# Designing an antibody Fv against a Rap1a domain protein

Our target is a Rap1a immunity protein domain-containing protein from Novosphingobium: MLFSLLAASALAKLDPQAEADLRCMAVFAVAASQNEEPDAGSIGAIMYYLGRLEGRTVDFNFQTYLLQLLNSSKYTVEVAQADAERCGKEMSDKASQLEVVGRMMQGGSESGGH

Our starting Fv, numbered sequentially along each chain, is: VH: QVQLVQSGAEVKKPGASVKVSCKASGYEFYIEMTSWVRQAPGQGLEWMGVIFGKLFDLYAQKLQGRVTMTTDTSTSTAYMELRSLRSDDTAVYYCARRELGPFRVWGQGTTVTVSS VL: DIQMTQSPSSLSASVGDRVTITCRASEDIDEYLSWYQQKPGKAPKLLIYASDELDTGVPSRFSGSGSGTDFTLTISSLQPEDFATYYCQQFFLGATFGQGTKLEIK

Co-folded model of the target and the binder:
Amino acid sequence: MLFSLLAASALAKLDPQAEADLRCMAVFAVAASQNEEPDAGSIGAIMYYLGRLEGRTVDFNFQTYLLQLLNSSKYTVEVAQADAERCGKEMSDKASQLEVVGRMMQGGSESGGH
Amino acid sequence: QVQLVQSGAEVKKPGASVKVSCKASGYEFYIEMTSWVRQAPGQGLEWMGVIFGKLFDLYAQKLQGRVTMTTDTSTSTAYMELRSLRSDDTAVYYCARRELGPFRVWGQGTTVTVSS
Amino acid sequence: DIQMTQSPSSLSASVGDRVTITCRASEDIDEYLSWYQQKPGKAPKLLIYASDELDTGVPSRFSGSGSGTDFTLTISSLQPEDFATYYCQQFFLGATFGQGTKLEIK
């Protein structure tokens, strides 16, 4: 069990960007839930979007918002699939950015010292 | 054509524990979210909690500390364990699956009788 | 926990009557309310979700309305097979049920 939850009171509506980030968190949460051992990629993506949401809203209750999204009648298979495509591309782009930073931090790392 | 099949009826003494299983079968796009609901004889429905794969659980406040929900994704089976049983835990225990919203698919129920 | 209060607890009506059952939430739950029908010895059956969306195969005589804290289930022309207990359920935070409304056919 990766997360433990406490019940929370009624929630404010999310702005469109926060809702978009929540939907991406949901994409990776659903994917991770289907595995006995959730993979590091899915957990990393969940944490990325959670970080964006918490940066926007103090004490963001991600479990309650996630449950509300997953329970919404407007969250159809078609919506989930469209989100998966968008969110997958966003995470791929972020992974590429991290690889670039990793190479820069190693900077001219020449094995020439050896 | 999702189907939820629960383990058989159980008779327990006060202070014991019970673990009920709920196996999903059939092909369908899913969210791995299983809820547990119980119903005492002649009473209404009582939500016990929900488990979302290996990611999180949320339990009814009344049951916090006495209930544990787990999953085995390799067998598509969810489990609910209720500890320190009391006579007022006598009920039919249902599992239900959330498929993008409300509980559309329910198990057949598991009768748990707690008597001294 | 969000508490759900149904009204009435029981009622009797005749075939063809219009029946209304209400449900009140202790907090604003937006549209996150479902209605279930349960017959003796059976698991509950979903009727309405998201306050007013009929589930597939549910007869059109059933309808739901409301948002926020006050919700209504209506059966426009009661049929003999509608004898059952009806539950509202919020799914805004957790999934608490109302105490139920037993509908008896005269």
């Amino acid at each position: 069990m990766l997360f433990s939850l406490l019940a929370a009171s009624a929630l404010a509506k999310l702005d469109p960007q926060a809702e978009a980030d929540l939907r991406c968190m949901a994409v990776f949460a659903v994917a991770a839930s289907q595995n006995e051992e959730p993979d590091a990629g899915s957990i990393g993506a969940i944490m990325y979007y959670l970080g964006r949401l918490e940066g926007r809203t103090v004490d963001f209750n991600f479990q309650t918002y996630l449950l509300q999204l997953l329970n919404s009648s407007k969250y159809t298979v078609e919506v989930a699939q469209a989100d998966a495509e968008r969110c997958g591309k966003e995470m791929s782009d972020k992974a590429s950015q991290l690889e670039v930073v990793g190479r820069m931090m190693q900077g001219g790392s020449e094995s020439g010292g050896h | 054509q999702v189907q939820l099949v629960q383990s058989g009826a159980e008779v327990k003494k006060p202070g014991a524990s019970v673990k009920v299983s709920c196996k999903a079968s059939g092909y369908e796009f899913y969210i791995e979210m299983t809820s547990w609901v119980r119903q005492a004889p002649g009473q209404g429905l009582e939500w016990m909690g929900v488990i979302f794969g290996k990611l999180f659980d949320l339990y009814a406040q009344k049951l916090q500390g006495r209930v544990t929900m787990t999953t085995d994704t390799s067998t598509s089976t969810a489990y609910m364990e209720l500890r320190s049983l009391r006579s007022d835990d006598t009920a039919v225990y249902y599992c239900a699956r959330r498929e993008l919203g409300p509980f559309r698919v329910w198990g057949q129920g598991t009768t748990v009788t707690v008597s001294s | 926990d969000i508490q759900m209060t149904q009204s009435p607890s029981s009622l009797s009506a005749s075939v063809g009557d219009r029946v209304t059952i209400t449900c009140r939430a202790s907090e604003d739950i937006d549209e996150y309310l479902s209605w279930y029908q349960q017959k003796p010895g059976k698991a509950p059956k979903l009727l309405i979700y998201a306050s007013d969306e009929l589930d597939t195969g549910v007869p059109s005589r059933f309808s739901g309305s409301g948002s926020g804290t006050d919700f209504t289930l209506t059966i426009s022309s009661l049929q003999p097979e509608d004898f059952a207990t009806y539950y509202c359920q919020q799914f805004f935070l957790g999934a608490t049920f109302g105490q139920g409304t037993k509908l008896e056919i005269k």

The structures and binding effects here are computed rather than measured, so they could be mistaken.

1. If I had to sum up heavy F52L+L55V in a word, my prediction would be "better". Heavy Leu52 keeps only target Ser33 from the phenylalanine's broad patch, while heavy Val55 still sits against target Ala29, Ala32 and Ser33. Elsewhere, heavy Tyr30 gains target Val30 and Ala80, so perhaps smaller side chains let the neighboring loop settle. This variant becomes the baseline.

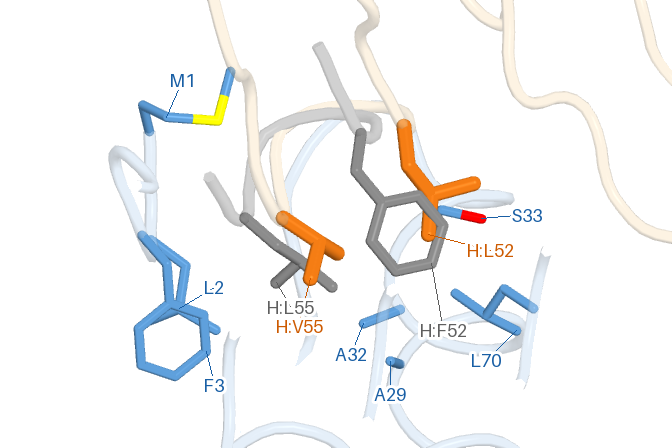
Heavy F52L+L55V near target Ala29, Ala32 and Ser33, with old side chains gray, new ones orange and target residues blue. Each close-up shows one of several predicted models, with close polar atoms joined by dashes; the text follows the consensus of the predictions, so the two can differ.

2. If we make heavy I51F+V55Y, predicted binding is far poorer. In the baseline, heavy Ile51 rests on target Met1, and heavy Val55 on the small residues around target Ala32. The variant has no reliable placement, so I can only suspect that one or both rings are too bulky.

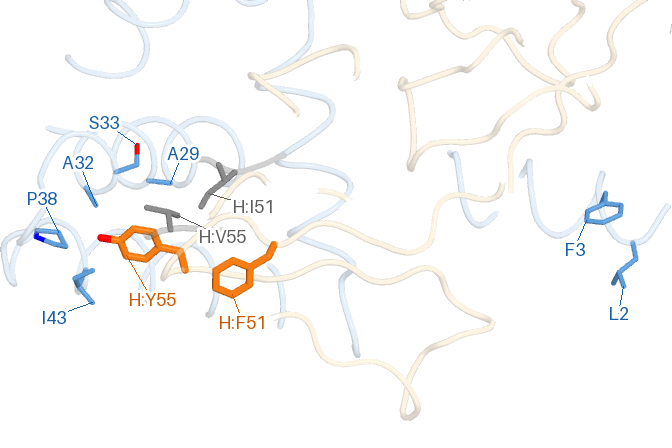
Heavy I51F+V55Y, with target Phe3, Ala29, Ala32 and Ser33.

3. The modelled grip of the heavy M33L+K54F variant loosens. Heavy Leu33 keeps target Leu70 and adds Leu67. But heavy Phe54, lying against target Ala32, Ser33 and Pro38, gives up the lysine's salt bridge to target Glu37 and hydrogen bond to Glu36. This acidic loop may prefer a positive partner.

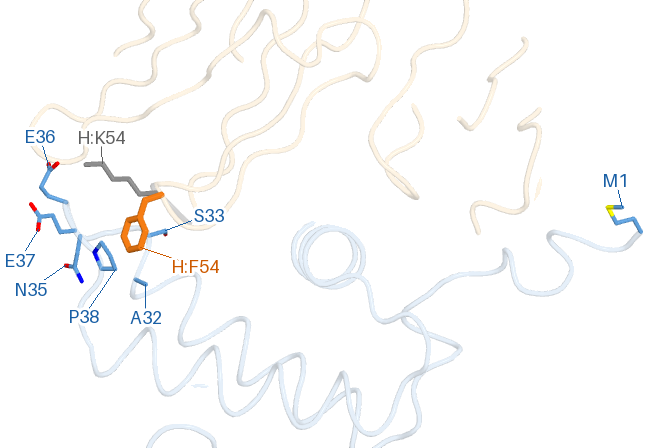
Heavy K54F beside target Glu36, Glu37 and Pro38.

4. My summary of heavy F56W + light G94M is "far worse", as predictions go. Heavy Phe56 normally nestles among target Phe3, Leu5, Leu66, Leu67 and Leu70, and light Gly94 grazes target Leu67. Both mutations add bulk around the same helix, which suggests crowding, but there is no trustworthy structure to check.

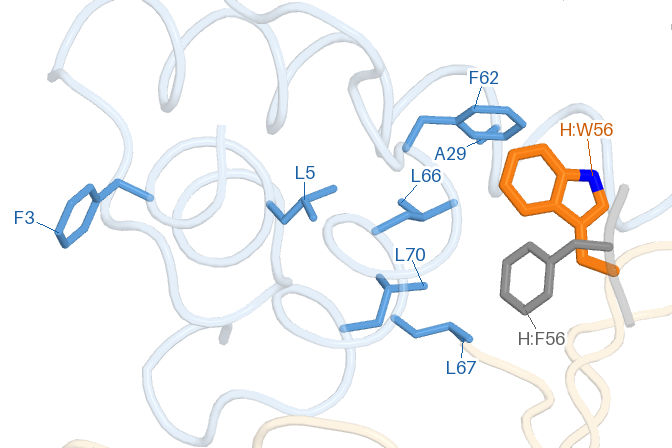
Heavy F56W, with target Phe3, Leu66, Leu67 and Leu70.

5. If we make heavy V55I+D57E, binding is expected to be poorer. Heavy Asp57 pairs its backbone with target Phe3 and Leu5 and hydrogen-bonds to Ser4, whereas the longer glutamate only brushes target Gln63. Heavy Ile55 reaches target Pro38, but the pose shifts and contacts with the target's N-terminal stretch fall away, which may be the cost.

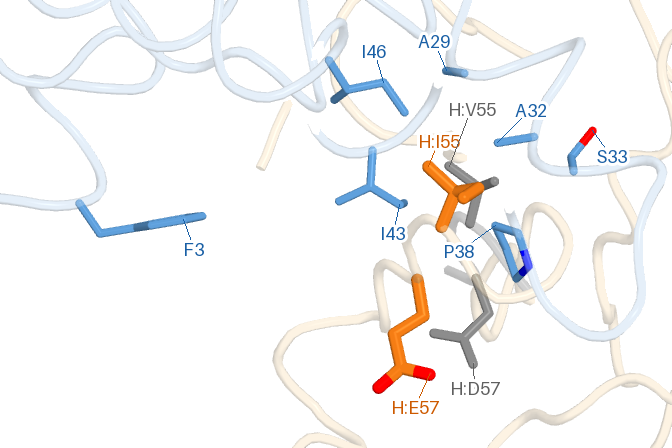
Heavy V55I+D57E, with target Phe3, Ala32, Ser33 and Pro38.

6. The predicted grip of heavy G53S + light F91H loosens sharply. Heavy Ser53 gains a hydrogen bond to the target Ser33 backbone, but its neighbor, heavy Lys54, loses its bonds to target Glu36 and Glu37. Light His91 also hardly reaches target Asn71, where phenylalanine packs. Either loss could outweigh the new bond.

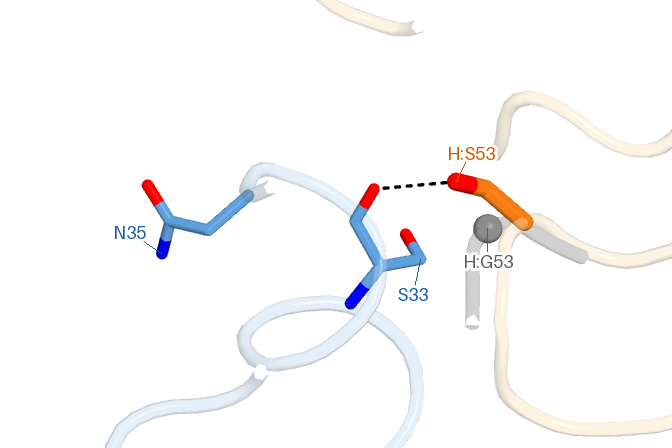
Heavy G53S beside target Ser33 and Asn35.

7. In a word, the forecast for heavy V55I+R98Y is "better". Heavy Arg98 hydrogen-bonds to the backbone of target Leu70 and Ser72; tyrosine keeps the Leu70 bond and also packs against that leucine. The pose shifts, with heavy Ile55 trading target Phe3 and Ala29 for Pro38, and heavy Phe56 gaining target Phe62 and Gln63. Since V55I also appears in variant 5, I suspect the tyrosine helps, though neither mutation is tested alone. This is our new baseline.

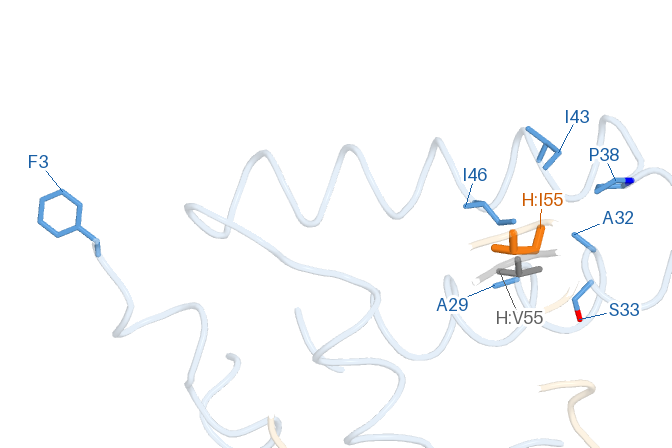
Heavy V55I, with target Ala29, Ala32, Ser33 and Pro38.

8. If we make heavy D57E+L100A, computed binding is poorer. Heavy position 57 now merely skims target Gln63 with either acid. Heavy Leu100, however, lies against target Tyr75 and Val77, and alanine reaches neither. That lost hydrophobic contact seems the likelier cause.

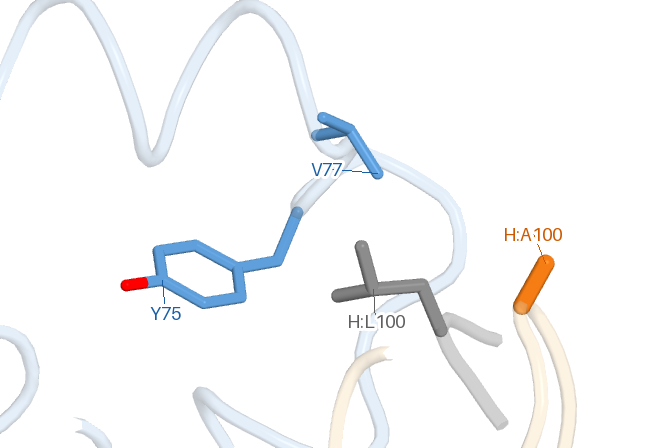
Heavy L100A, with target Tyr75 and Val77.

9. The modelled grip of heavy Y98N + light F91I neither tightens nor loosens. Heavy Asn98 gives up target Leu70, while light Ile91 keeps the packing against target Asn71 and adds a hydrogen bond to it from its own backbone. Gains and losses may cancel in the shifted pose. We keep the baseline.

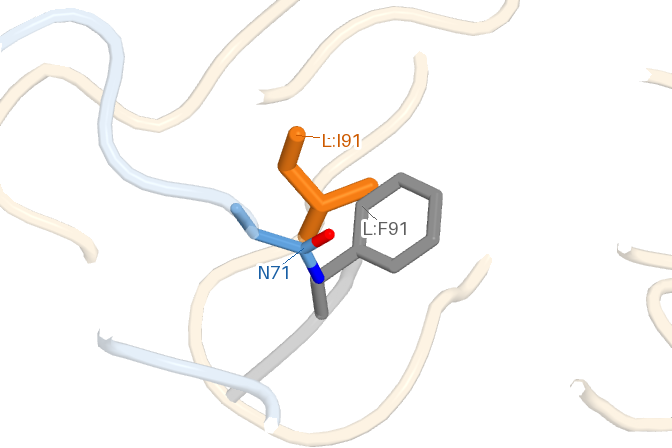
Light F91I beside target Asn71.

10. If I had to sum up heavy I31K + light E31D, I'd predict "worse". Heavy Lys31 bonds to the target Leu70 backbone but drops isoleucine's contact with target Val30, and heavy Tyr98 loses its own bond to that backbone. Light Asp31, apparently too short, loses glutamate's hydrogen bonds to target Ser73.

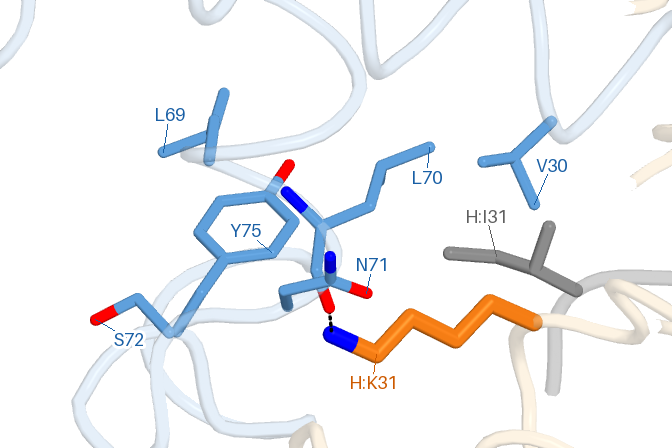
Heavy I31K, with target Val30, Leu70 and Tyr75.

11. If we make heavy Y30G+L100A, binding is expected to be much poorer. Heavy Gly30 loses the backbone hydrogen bond to target Gln34, perhaps because glycine makes the loop floppier. Heavy Ala100 again leaves target Tyr75 and Val77 behind, and heavy Tyr98 comes off target Leu70.

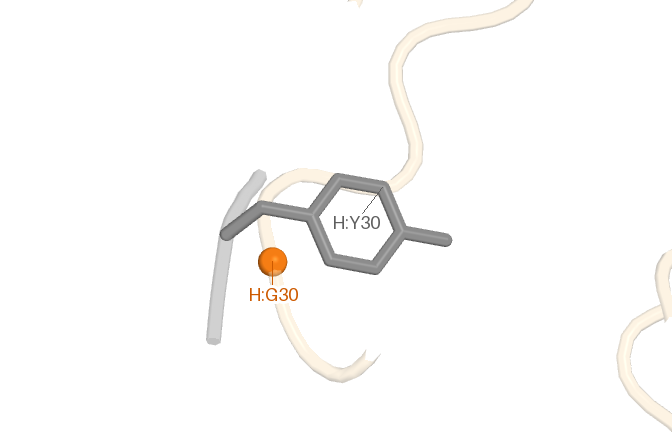
Heavy Y30G, with no target residue close enough to draw.

12. The predicted grip of heavy F29I+Y98N loosens greatly. Heavy Asn98 exchanges target Leu70 for a hydrogen bond to Asn71, and the pose shifts. Heavy position 29 has no lasting target contact before or after. Because Y98N is tolerated in variant 9, heavy Phe29 may support its loop from within, or light Ile91 may compensate in that earlier pairing.

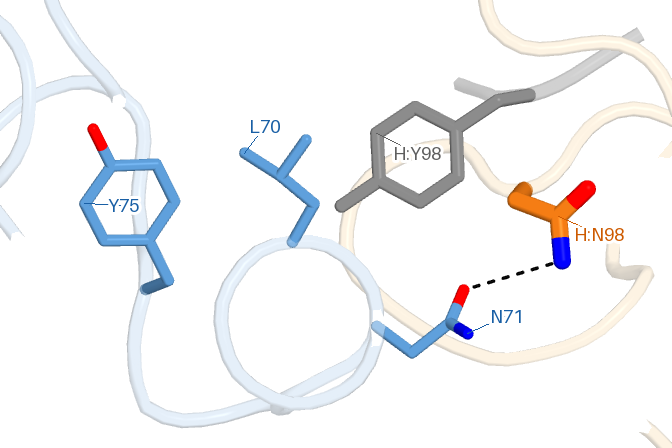
Heavy Y98N, with target Leu70, Asn71 and Tyr75.

13. For heavy G101D + light F92L, my short prediction is "far worse". Light Phe92 spans target Ala8, Ser9, Ala10 and Gln68; leucine retains only the Gln68 packing, without the backbone hydrogen bond. Heavy Asp101 adds a charge with no steady target partner, where glycine grazes target Leu70. Both changes could hurt.

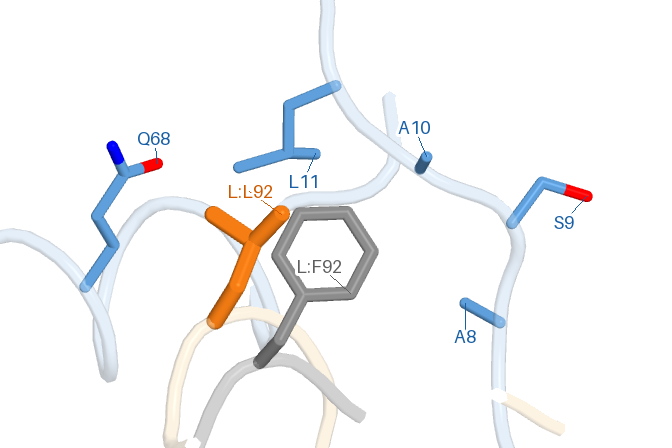
Light F92L, with target Ala8, Ser9, Ala10 and Gln68.

14. If we make heavy I55V + light F92R, predicted binding is far poorer. Light Arg92 leaves the ring's patch to engage target Leu11, and heavy Val55 swaps target Pro38 for Ala29. Heavy Leu100 also loses target Tyr75 and Val77. Valine serves in our earlier baseline, so I suspect the arginine more.

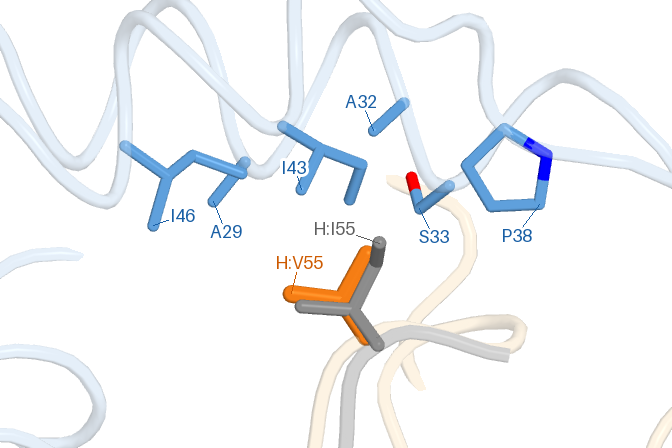
Heavy I55V, with target Ala29, Ala32, Ser33 and Pro38.

15. The computed grip of heavy F29V + light Y32R loosens severely. Light Tyr32 covers target Gln68, Asn71 and Ser72, while the flexible arginine holds only Gln68. Heavy Tyr98 also loses target Leu70. Heavy position 29 still makes no steady contact, so its contacts can't explain any share it has.

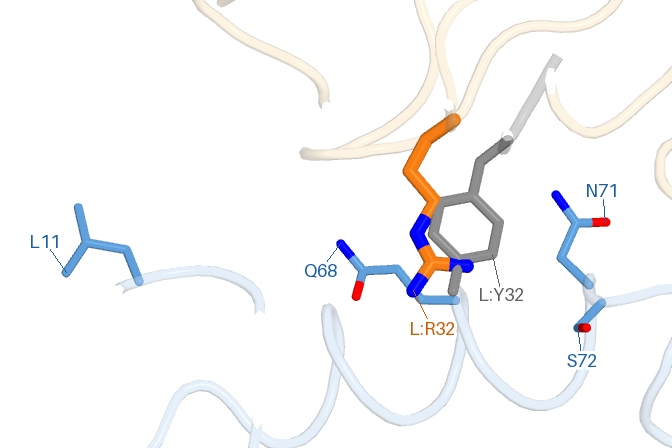
Light Y32R, with target Gln68, Asn71 and Ser72.

16. If I had to sum up heavy F56D + light Y32A, I'd predict "much worse". We remove one ring from target Phe62, Gln63 and Leu66, and another from target Gln68, Asn71 and Ser72. No dependable complex emerges, but a charge probably suits the first, largely hydrophobic patch poorly, and alanine is probably too small for the second.

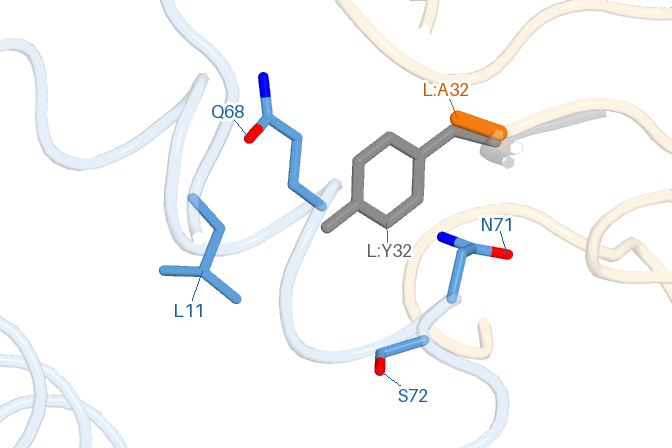
Light Y32A laid onto the baseline pose, with target Gln68, Asn71 and Ser72.

The best design overall is variant 7, carrying heavy F52L+L55I+R98Y relative to the start. It is predicted to bind far better than the starting Fv, with moderate confidence in the modelled interface.

Here is its sequence: VH: QVQLVQSGAEVKKPGASVKVSCKASGYEFYIEMTSWVRQAPGQGLEWMGVILGKIFDLYAQKLQGRVTMTTDTSTSTAYMELRSLRSDDTAVYYCARYELGPFRVWGQGTTVTVSS VL: DIQMTQSPSSLSASVGDRVTITCRASEDIDEYLSWYQQKPGKAPKLLIYASDELDTGVPSRFSGSGSGTDFTLTISSLQPEDFATYYCQQFFLGATFGQGTKLEIK

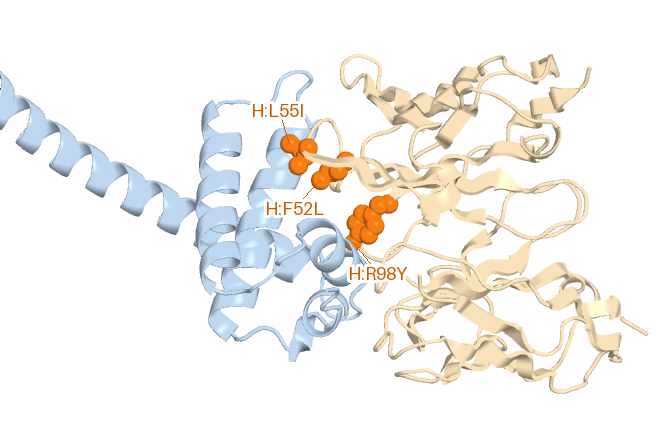
The final complex, target pale blue and binder pale orange, with side chains that differ from the start as orange spheres.

So what does this target want? Our mutations come in pairs, so each preference is an inference. The predictions favor medium-sized aliphatic side chains, heavy Leu52 and Ile55, against target Ala29, Ala32, Ser33 and Pro38. They favor hydrophobic reach from heavy Ile31 to target Val30 and Leu70, and from heavy Leu100 to target Tyr75 and Val77.

Along the target helix from Phe62 to Asn71, they favor aromatic rings: heavy Phe56, light Tyr32, light Phe92 and heavy Tyr98, although asparagine can replace that last one alongside light Ile91. They also favor keeping the polar partners, heavy Lys54 and Thr73 at target Glu36, and light Glu31 at target Ser73.

The predictions discourage extra bulk at heavy 51 and 56, a ring at heavy 54 or 55, and shrinking heavy Phe29, Tyr30 or Leu100. Most consistently, they disfavor variants that put a charge where a ring lies against the target.